# Fitting a minibinder to an oily, acidic surface

How do you grip a surface where oily side chains sit among negative charges and loop backbone? A binder has to cover the hydrophobic parts while replacing the hydrogen bonds that buried polar groups would otherwise make with water. That is the problem posed by this site on a DUF551 domain-containing protein from Coprococcus.

The target sequence: MDSSAAENSQSGQSAIRGITAQEGVTMNRLTEWIGEGEDRHAIPRMDLRKNGHQACCNKLAEYEDLEETGMILKWIPVKWHVILDAEREEEGIPDDIVYYLDCPMPEDGEEIIVTDGKRVWTDENSIDIVGHCLESGNDWKDIKAWMPLPERYKG

The starting binder, 66 residues with three helices: QSILEMMLEEAAREARRRGVPEEDYLAEVQAFLKRKARELGVKAPGNYVMSNDILLEYFLRAAAAQ

Predicted complex (target, then binder):
Amino acid sequence: MDSSAAENSQSGQSAIRGITAQEGVTMNRLTEWIGEGEDRHAIPRMDLRKNGHQACCNKLAEYEDLEETGMILKWIPVKWHVILDAEREEEGIPDDIVYYLDCPMPEDGEEIIVTDGKRVWTDENSIDIVGHCLESGNDWKDIKAWMPLPERYKG
Amino acid sequence: QSILEMMLEEAAREARRRGVPEEDYLAEVQAFLKRKARELGVKAPGNYVMSNDILLEYFLRAAAAQ
């Protein structure tokens, strides 16, 4: 592991300044962004003690372990479009169905977390002859994002 | 007459028999269609959605035809 302090002297003052201005965010960040556009890349923070690269690798491995066990939760944005006439003809879509969801969707009967951008709640997806429905009676068209429920806490 | 129209007419008859108030029509029709899809083993393919406003409009048309 190289000594990163001197090699990582920073042009990223705005990132460092942003971290110190935002409580809670600075506790977890081991990297800073340098450069712009195609040259933008992450390096260990210059104020880390020795072995900043090792610390970053350890943190990355933790996140990779969490991803492999399904413990990273991210919003899935809901996207949709109005079904076009050509699309209907090609796919044989009934006139009654107006919207196609252009994002991953939960399975029939799956409990999920949803948001309309104002509230967050748990809901249940179902699939019937008119497509995806929410048990709460909220319209999928009004949902901004969803995510699977996390697994129960095991420890 | 489409299968959806037949189901909506049946749902409307049931809602009238049970005295379901208008503010509960959407929930009633959604529950009915979910039950029927399970009974018949049919589901719309793909990632389709009928918006709640359109479904309610179709239900109201079916109810008025009674």
């Amino acid at each position: 592991m190289d000594s990163s302090a001197a090699e990582n002297s920073q042009s990223g003052q705005s990132a460092i300044r942003g971290i110190t201005a935002q409580e809670g965010v600075t506790m977890n960040r081991l990297t800073e962004w340098i450069g712009e556009g195609e040259d933008r890349h992450a390096i260990p923070r210059m104020d880390l003690r020795k072995n900043g690269h090792q610390a970053c690798c350890n943190k990355l491995a933790e996140y990779e372990d969490l991803e492999e066990t399904g413990m990273i939760l991210k919003w899935i944005p809901v996207k949709w479009h109005v079904i076009l006439d050509a699309e209907r003809e090609e796919e044989g879509i009934p006139d009654d169905i107006v919207y196609y969801l252009d994002c991953p969707m939960p399975e029939d009967g799956e409990e999920i977390i949803v948001t309309d951008g104002k509230r967050v709640w748990t809901d249940e997806n179902s699939i019937d002859i008119v497509g995806h429905c929410l048990e709460s009676g909220n319209d999928w068209k009004d949902i901004k994002a969803w995510m699977p429920l996390p697994e129960r806490y095991k420890g | 007459q489409s299968i959806l129209e037949m189901m909506l007419e049946e749902a409307a008859r049931e809602a009238r028999r049970r005295g379901v108030p208008e503010e509960d029509y959407l929930a009633e029709v959604q529950a009915f269609l979910k039950r029927k899809a399970r009974e018949l083993g049919v589901k719309a393919p793909g990632n389709y959605v009928m918006s709640n406003d359109i479904l309610l409009e179709y239900f109201l048309r079916a109810a008025a035809a009674q």

All structures and outcomes here are computed, with nothing measured at the bench. Each design is made from, and compared with, the best so far, called the working design.

## 1. N52K

Q: Is N52K something I'd regret ordering?

A: Probably; predicted binding gets far worse. Binder N52, at the start of helix 3, hydrogen-bonds to the backbone of target G137 and, through its own backbone, to D139. With lysine, the model finds no reliable pose. The longer side chain likely cannot reproduce that close fit, however attractive its charge.

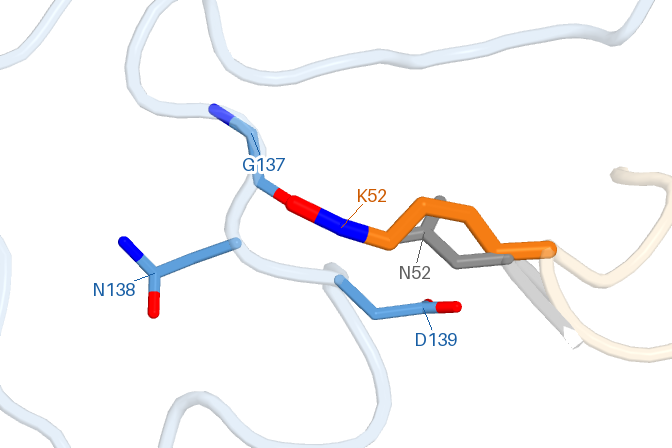
N52K near target G137, N138 and D139, with the old side chain gray, the new one orange and target residues blue. The close-ups each come from a single predicted structure, whose polar contacts are dashed; the text follows the consensus of the predictions, so the two can differ.

## 2. V42R

Q: Does the V42R variant bind more tightly than the working design?

A: No, less tightly, by prediction. V42, in the binder's loop, rests against target I129, and the arginine variant cannot be placed with confidence. A long, charged side chain is probably a poor partner for isoleucine.

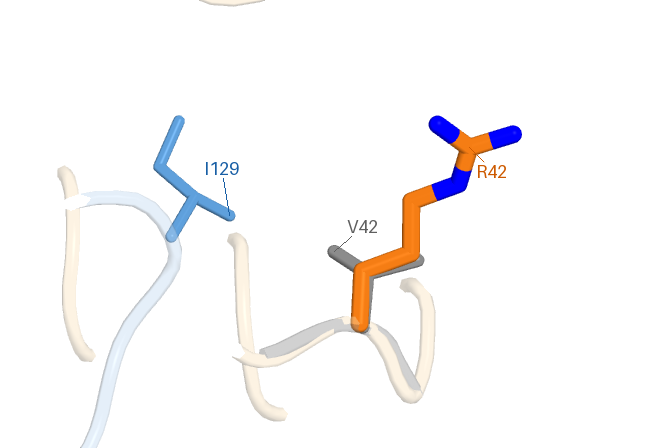
V42R beside target I129.

## 3. I54E

Q: Which bin does I54E go in: stronger binder, weaker binder or no change?

A: Stronger binder, as modelled. Both side chains touch target V98 from helix 3. Elsewhere, binder I3 picks up target I129 and binder V49 loses target W140. These shifts don't readily explain the gain. I54E joins the working design.

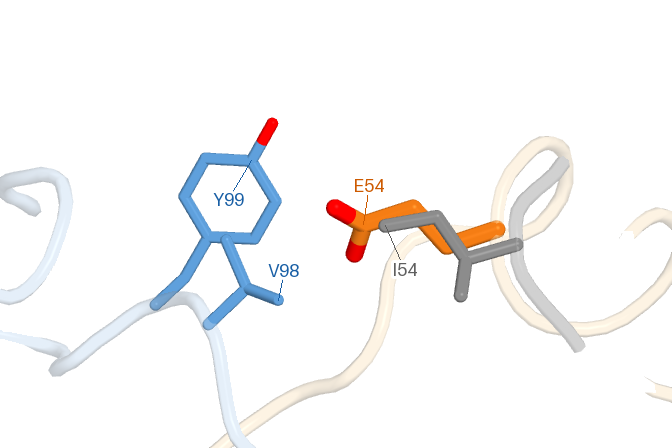
I54E beside target V98 and Y99.

## 4. L4N

Q: Should I expect L4N to leave binding intact, or change it?

A: Expect a large change for the worse. L4, on binder helix 1, lies against target D96 and V130. Asparagine leaves the binder's placement uncertain, plausibly because a polar amide makes poor cover for valine.

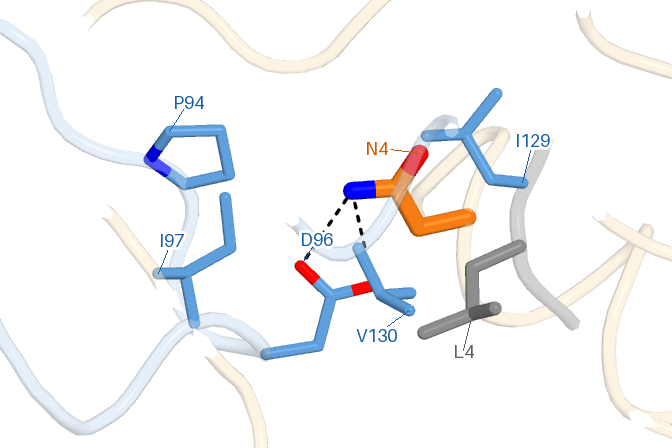
L4N with target D96, I129 and V130 nearby.

## 5. L4Y

Q: I'm thinking about L4Y. Worth it?

A: Probably not; binding is predicted to fall steeply. No convincing complex emerges when tyrosine replaces the leucine against target D96 and V130. Together with L4N, this suggests that the spot selects for shape as well as oiliness.

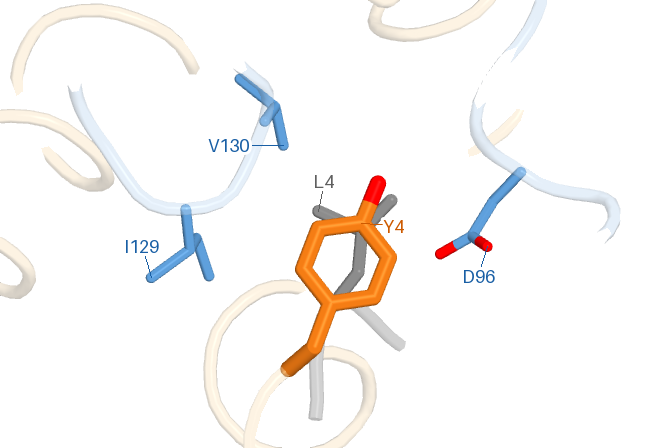
L4Y near target D96, I129 and V130.

## 6. S51P

Q: Would I regret ordering S51P?

A: No, it improves predicted binding. Proline keeps this loop position's contacts with target Y99 and K141 and adds W80. Binder V49 also reaches W80, and binder D53 forms a salt bridge with target K141, though close to the like-charged D139. Binder I3 and N47 lose some packing. The ring may help by adding nonpolar surface and stiffening the loop. S51P is carried forward.

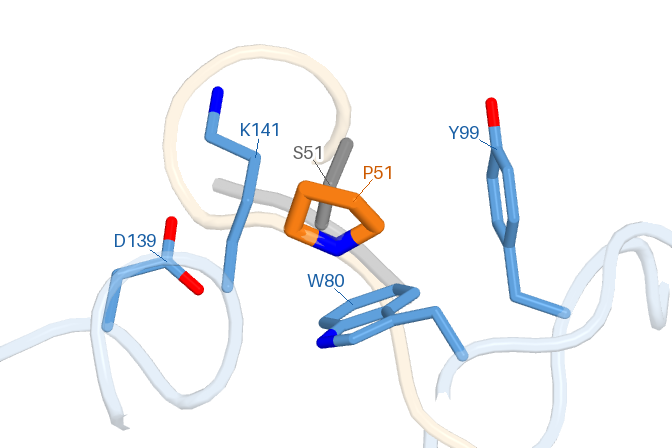
S51P among target W80, Y99, D139 and K141.

## 7. M50N

Q: Does M50N give a tighter grip than the working design has?

A: No, the predicted grip is much looser. M50 in the binder's loop leans on target V130, and asparagine yields no dependable pose. The shorter, polar side chain presumably gives up useful hydrophobic contact.

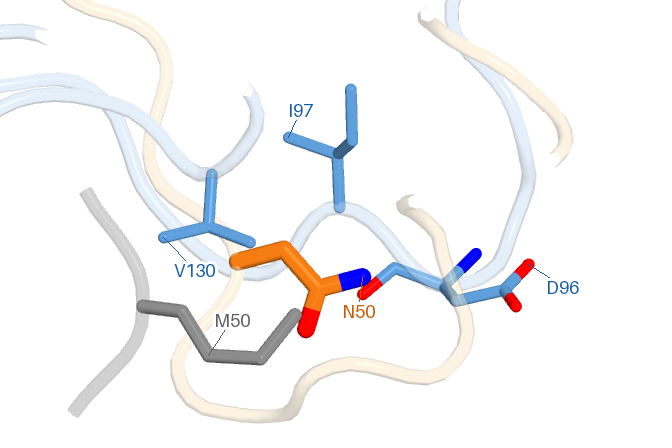
M50N near target D96, I97 and V130.

## 8. M7N+Y48W

Q: Is M7N+Y48W a stronger binder, a weaker one or no change?

A: Weaker, the model says. Binder N7 still touches target I129. Binder W48 retains tyrosine's contacts with target I97, Y100 and H132 and adds I93, P94 and V130. However, losses elsewhere include binder R38's salt bridge to target D108 and binder G46's hydrogen bond to target H132. Either substitution could be responsible.

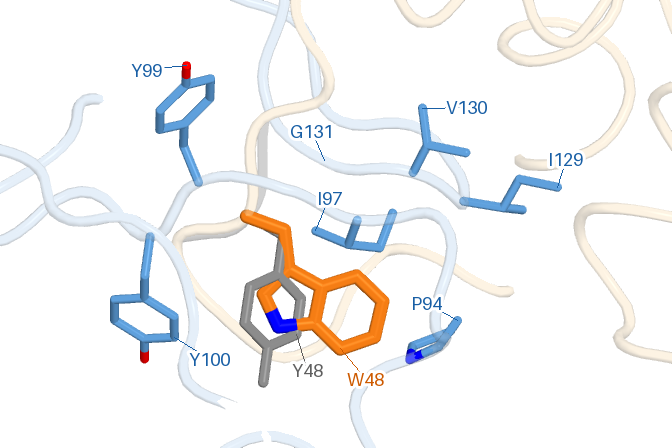
The Y48W half of the pair, near target P94, I97, Y100 and V130.

## 9. M7I

Q: Will M7I leave binding intact, or change it?

A: It is predicted to leave it about intact. On helix 1, methionine sits against target I129, while isoleucine only grazes it, so close packing here seems dispensable. The working design keeps M7.

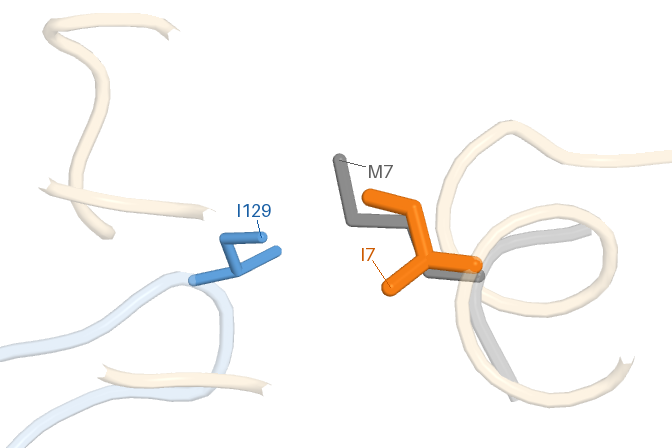
M7I beside target I129.

## 10. L26I

Q: Is L26I worth a try?

A: Not for binding; little change is expected. Neither side chain at this helix 2 position makes lasting contact with the target. Binder N47 gains packing against target L101, to no evident benefit, and L26 stays.

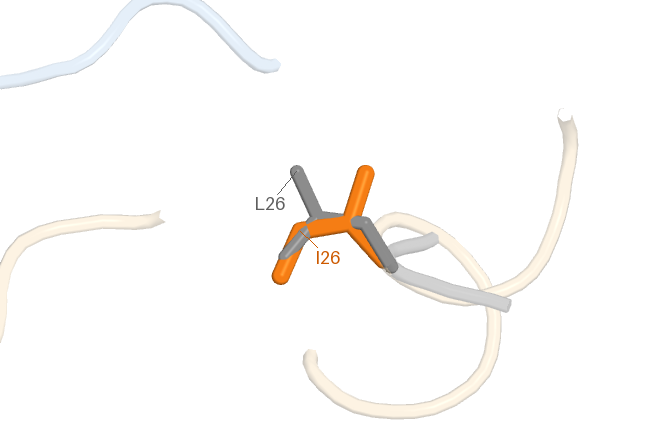
L26I, with no target residue close enough to draw.

## 11. P51E+E54I

Q: Is P51E+E54I an order I'd regret?

A: Probably; computed binding gets worse. Binder E51 gains a salt bridge to target K141 but loses W80, while binder D53 loses its own bridge to K141. Binder E54, which by now hydrogen-bonds to target Y99, gives way to an isoleucine that just brushes target D96. The pair removes two earlier gains at once, and the new salt bridge may merely replace the old one.

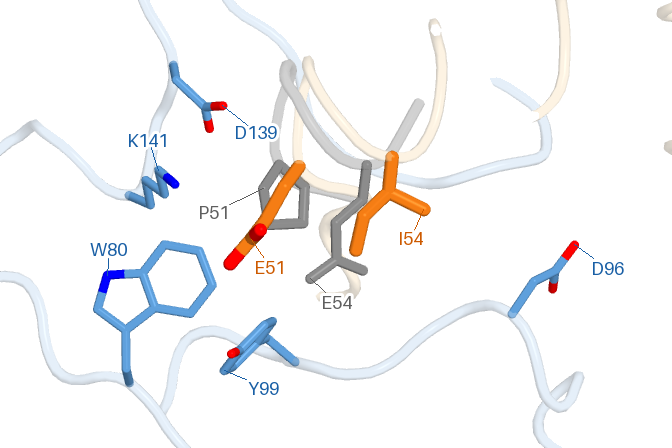
P51E+E54I among target W80, D96, Y99, D139 and K141.

## 12. A44F+Y48W

Q: Does A44F+Y48W bind more tightly than the working design?

A: No, far less tightly in the prediction, with no trustworthy pose. In the working design, binder A44 nestles against target I129 and V130 and pairs backbones with D128, as binder Y48 does with target H132. Phenylalanine may be too bulky for so close an approach. W48 does allow a pose in design 8, but neither substitution is tested alone.

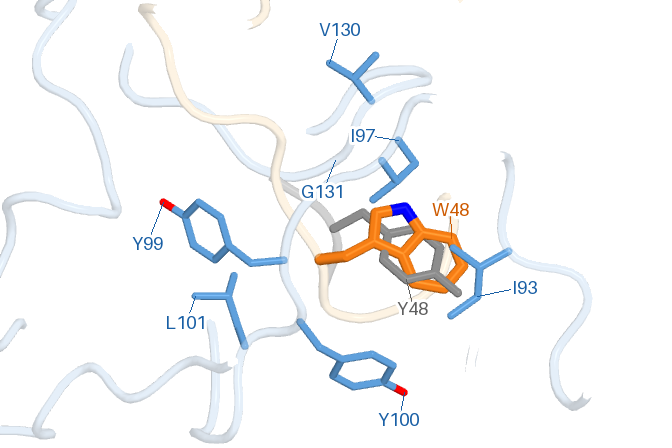
The Y48W half of the pair, near target I93, I97, Y100 and V130.

## 13. Y48R

Q: Where does Y48R belong: stronger, weaker or no change?

A: Essentially no change is predicted. Arginine loses the contact with target Y100 but keeps I97 and the backbone hydrogen bond to H132. Those may matter more than the aromatic ring. The working design retains Y48.

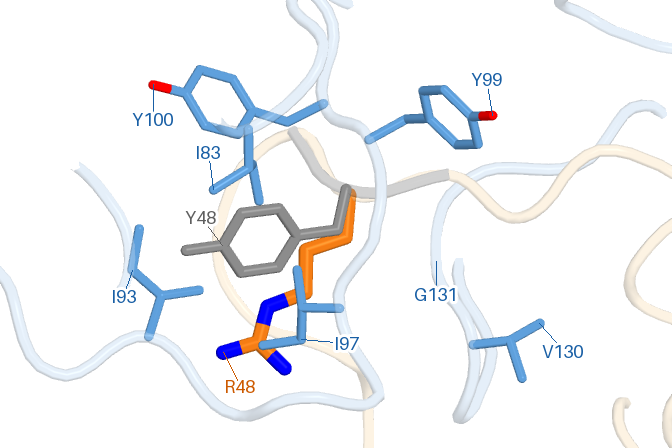
Y48R near target I83, I93, I97 and Y100.

## 14. A37S+A62V

Q: Should I expect A37S+A62V to preserve binding, or change it?

A: Expect a change for the better. On binder helix 2, S37 stays against target D128 and adds a hydrogen bond to the backbone of I129. Binder I3, L4 and V42 also close in on I129, while binder L33 leaves target V130. Binder position 62 has no persistent target contact before or after. The hydrogen bond is a tempting explanation, but valine could alter how the helices sit together. Both substitutions are carried forward.

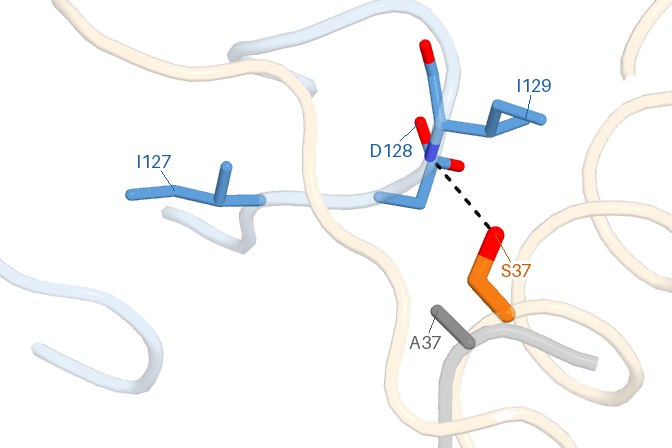
A37S beside target I127, D128 and I129.

## 15. K34Y

Q: How about K34Y? Worth making?

A: Probably not; a large drop in binding is predicted. K34 on binder helix 2 forms a salt bridge with target E135. Neutral tyrosine cannot, which may be why the model fails to settle on a pose.

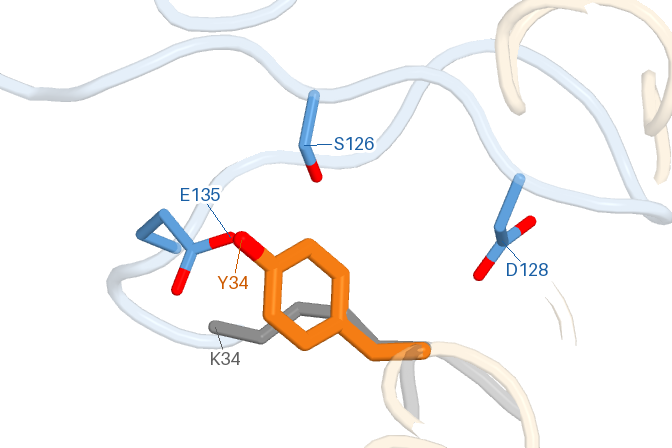
K34Y laid onto the working design's pose, near target S126, D128 and E135.

## 16. N47F

Q: Would I be sorry to have ordered N47F?

A: Probably; modelled binding weakens. N47 in the binder's loop touches target M105 and uses its side chain to hydrogen-bond to the backbone of target L101 and C103. Phenylalanine keeps the backbone pairing with L101 and meets target Y100, but cannot supply the amide's bonds. Binder V49 also loses its backbone bond to target Y99, suggesting that the disturbance spreads along the loop.

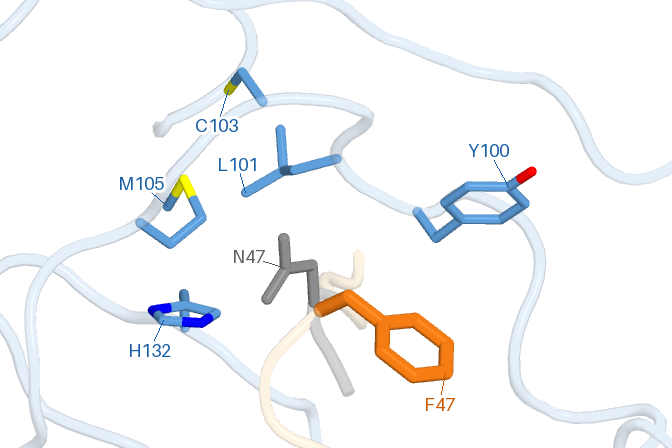
N47F among target Y100, L101, C103 and M105.

## What this target wants

The best of the series is design 14, which carries A37S+S51P+I54E+A62V. It ranks far above the start, and its interface is predicted with confidence.

Its sequence: QSILEMMLEEAAREARRRGVPEEDYLAEVQAFLKRKSRELGVKAPGNYVMPNDELLEYFLRVAAAQ

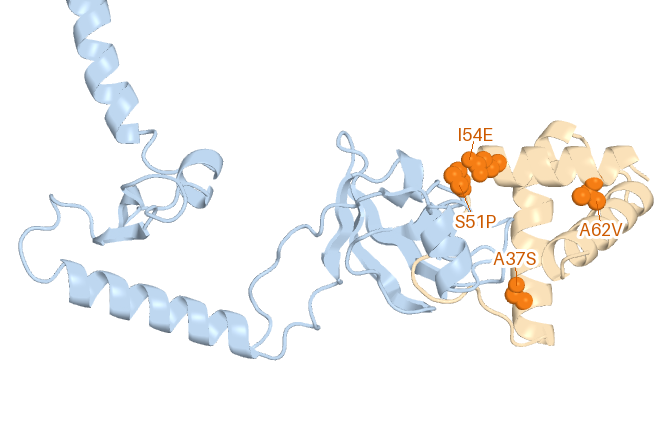
The final complex, with the target pale blue, the binder pale orange and side chains that differ from the start as orange spheres.

The predictions favor a binder loop that pairs backbones with the target through positions 44 and 47 to 50. Around it, they favor nonpolar binder residues L4, V42 and M50 over the patch formed by target I129 and V130. They also favor specific polar anchors: asparagines at binder 47 and 52 to bond with target backbone, and lysine at 34 to meet target E135.

Proline is preferred at binder 51, against target W80 and Y99, and glutamate at 54, beside Y99. Binder S37 and V62 are supported only as a pair. Binder positions 7, 26 and 48 have some latitude, accepting isoleucine, isoleucine and arginine respectively.

The predictions argue against polar or charged replacements over the hydrophobic patch, tyrosine at binder 4, trading the polar anchors for bulkier side chains and, more tentatively, a large residue at binder 44.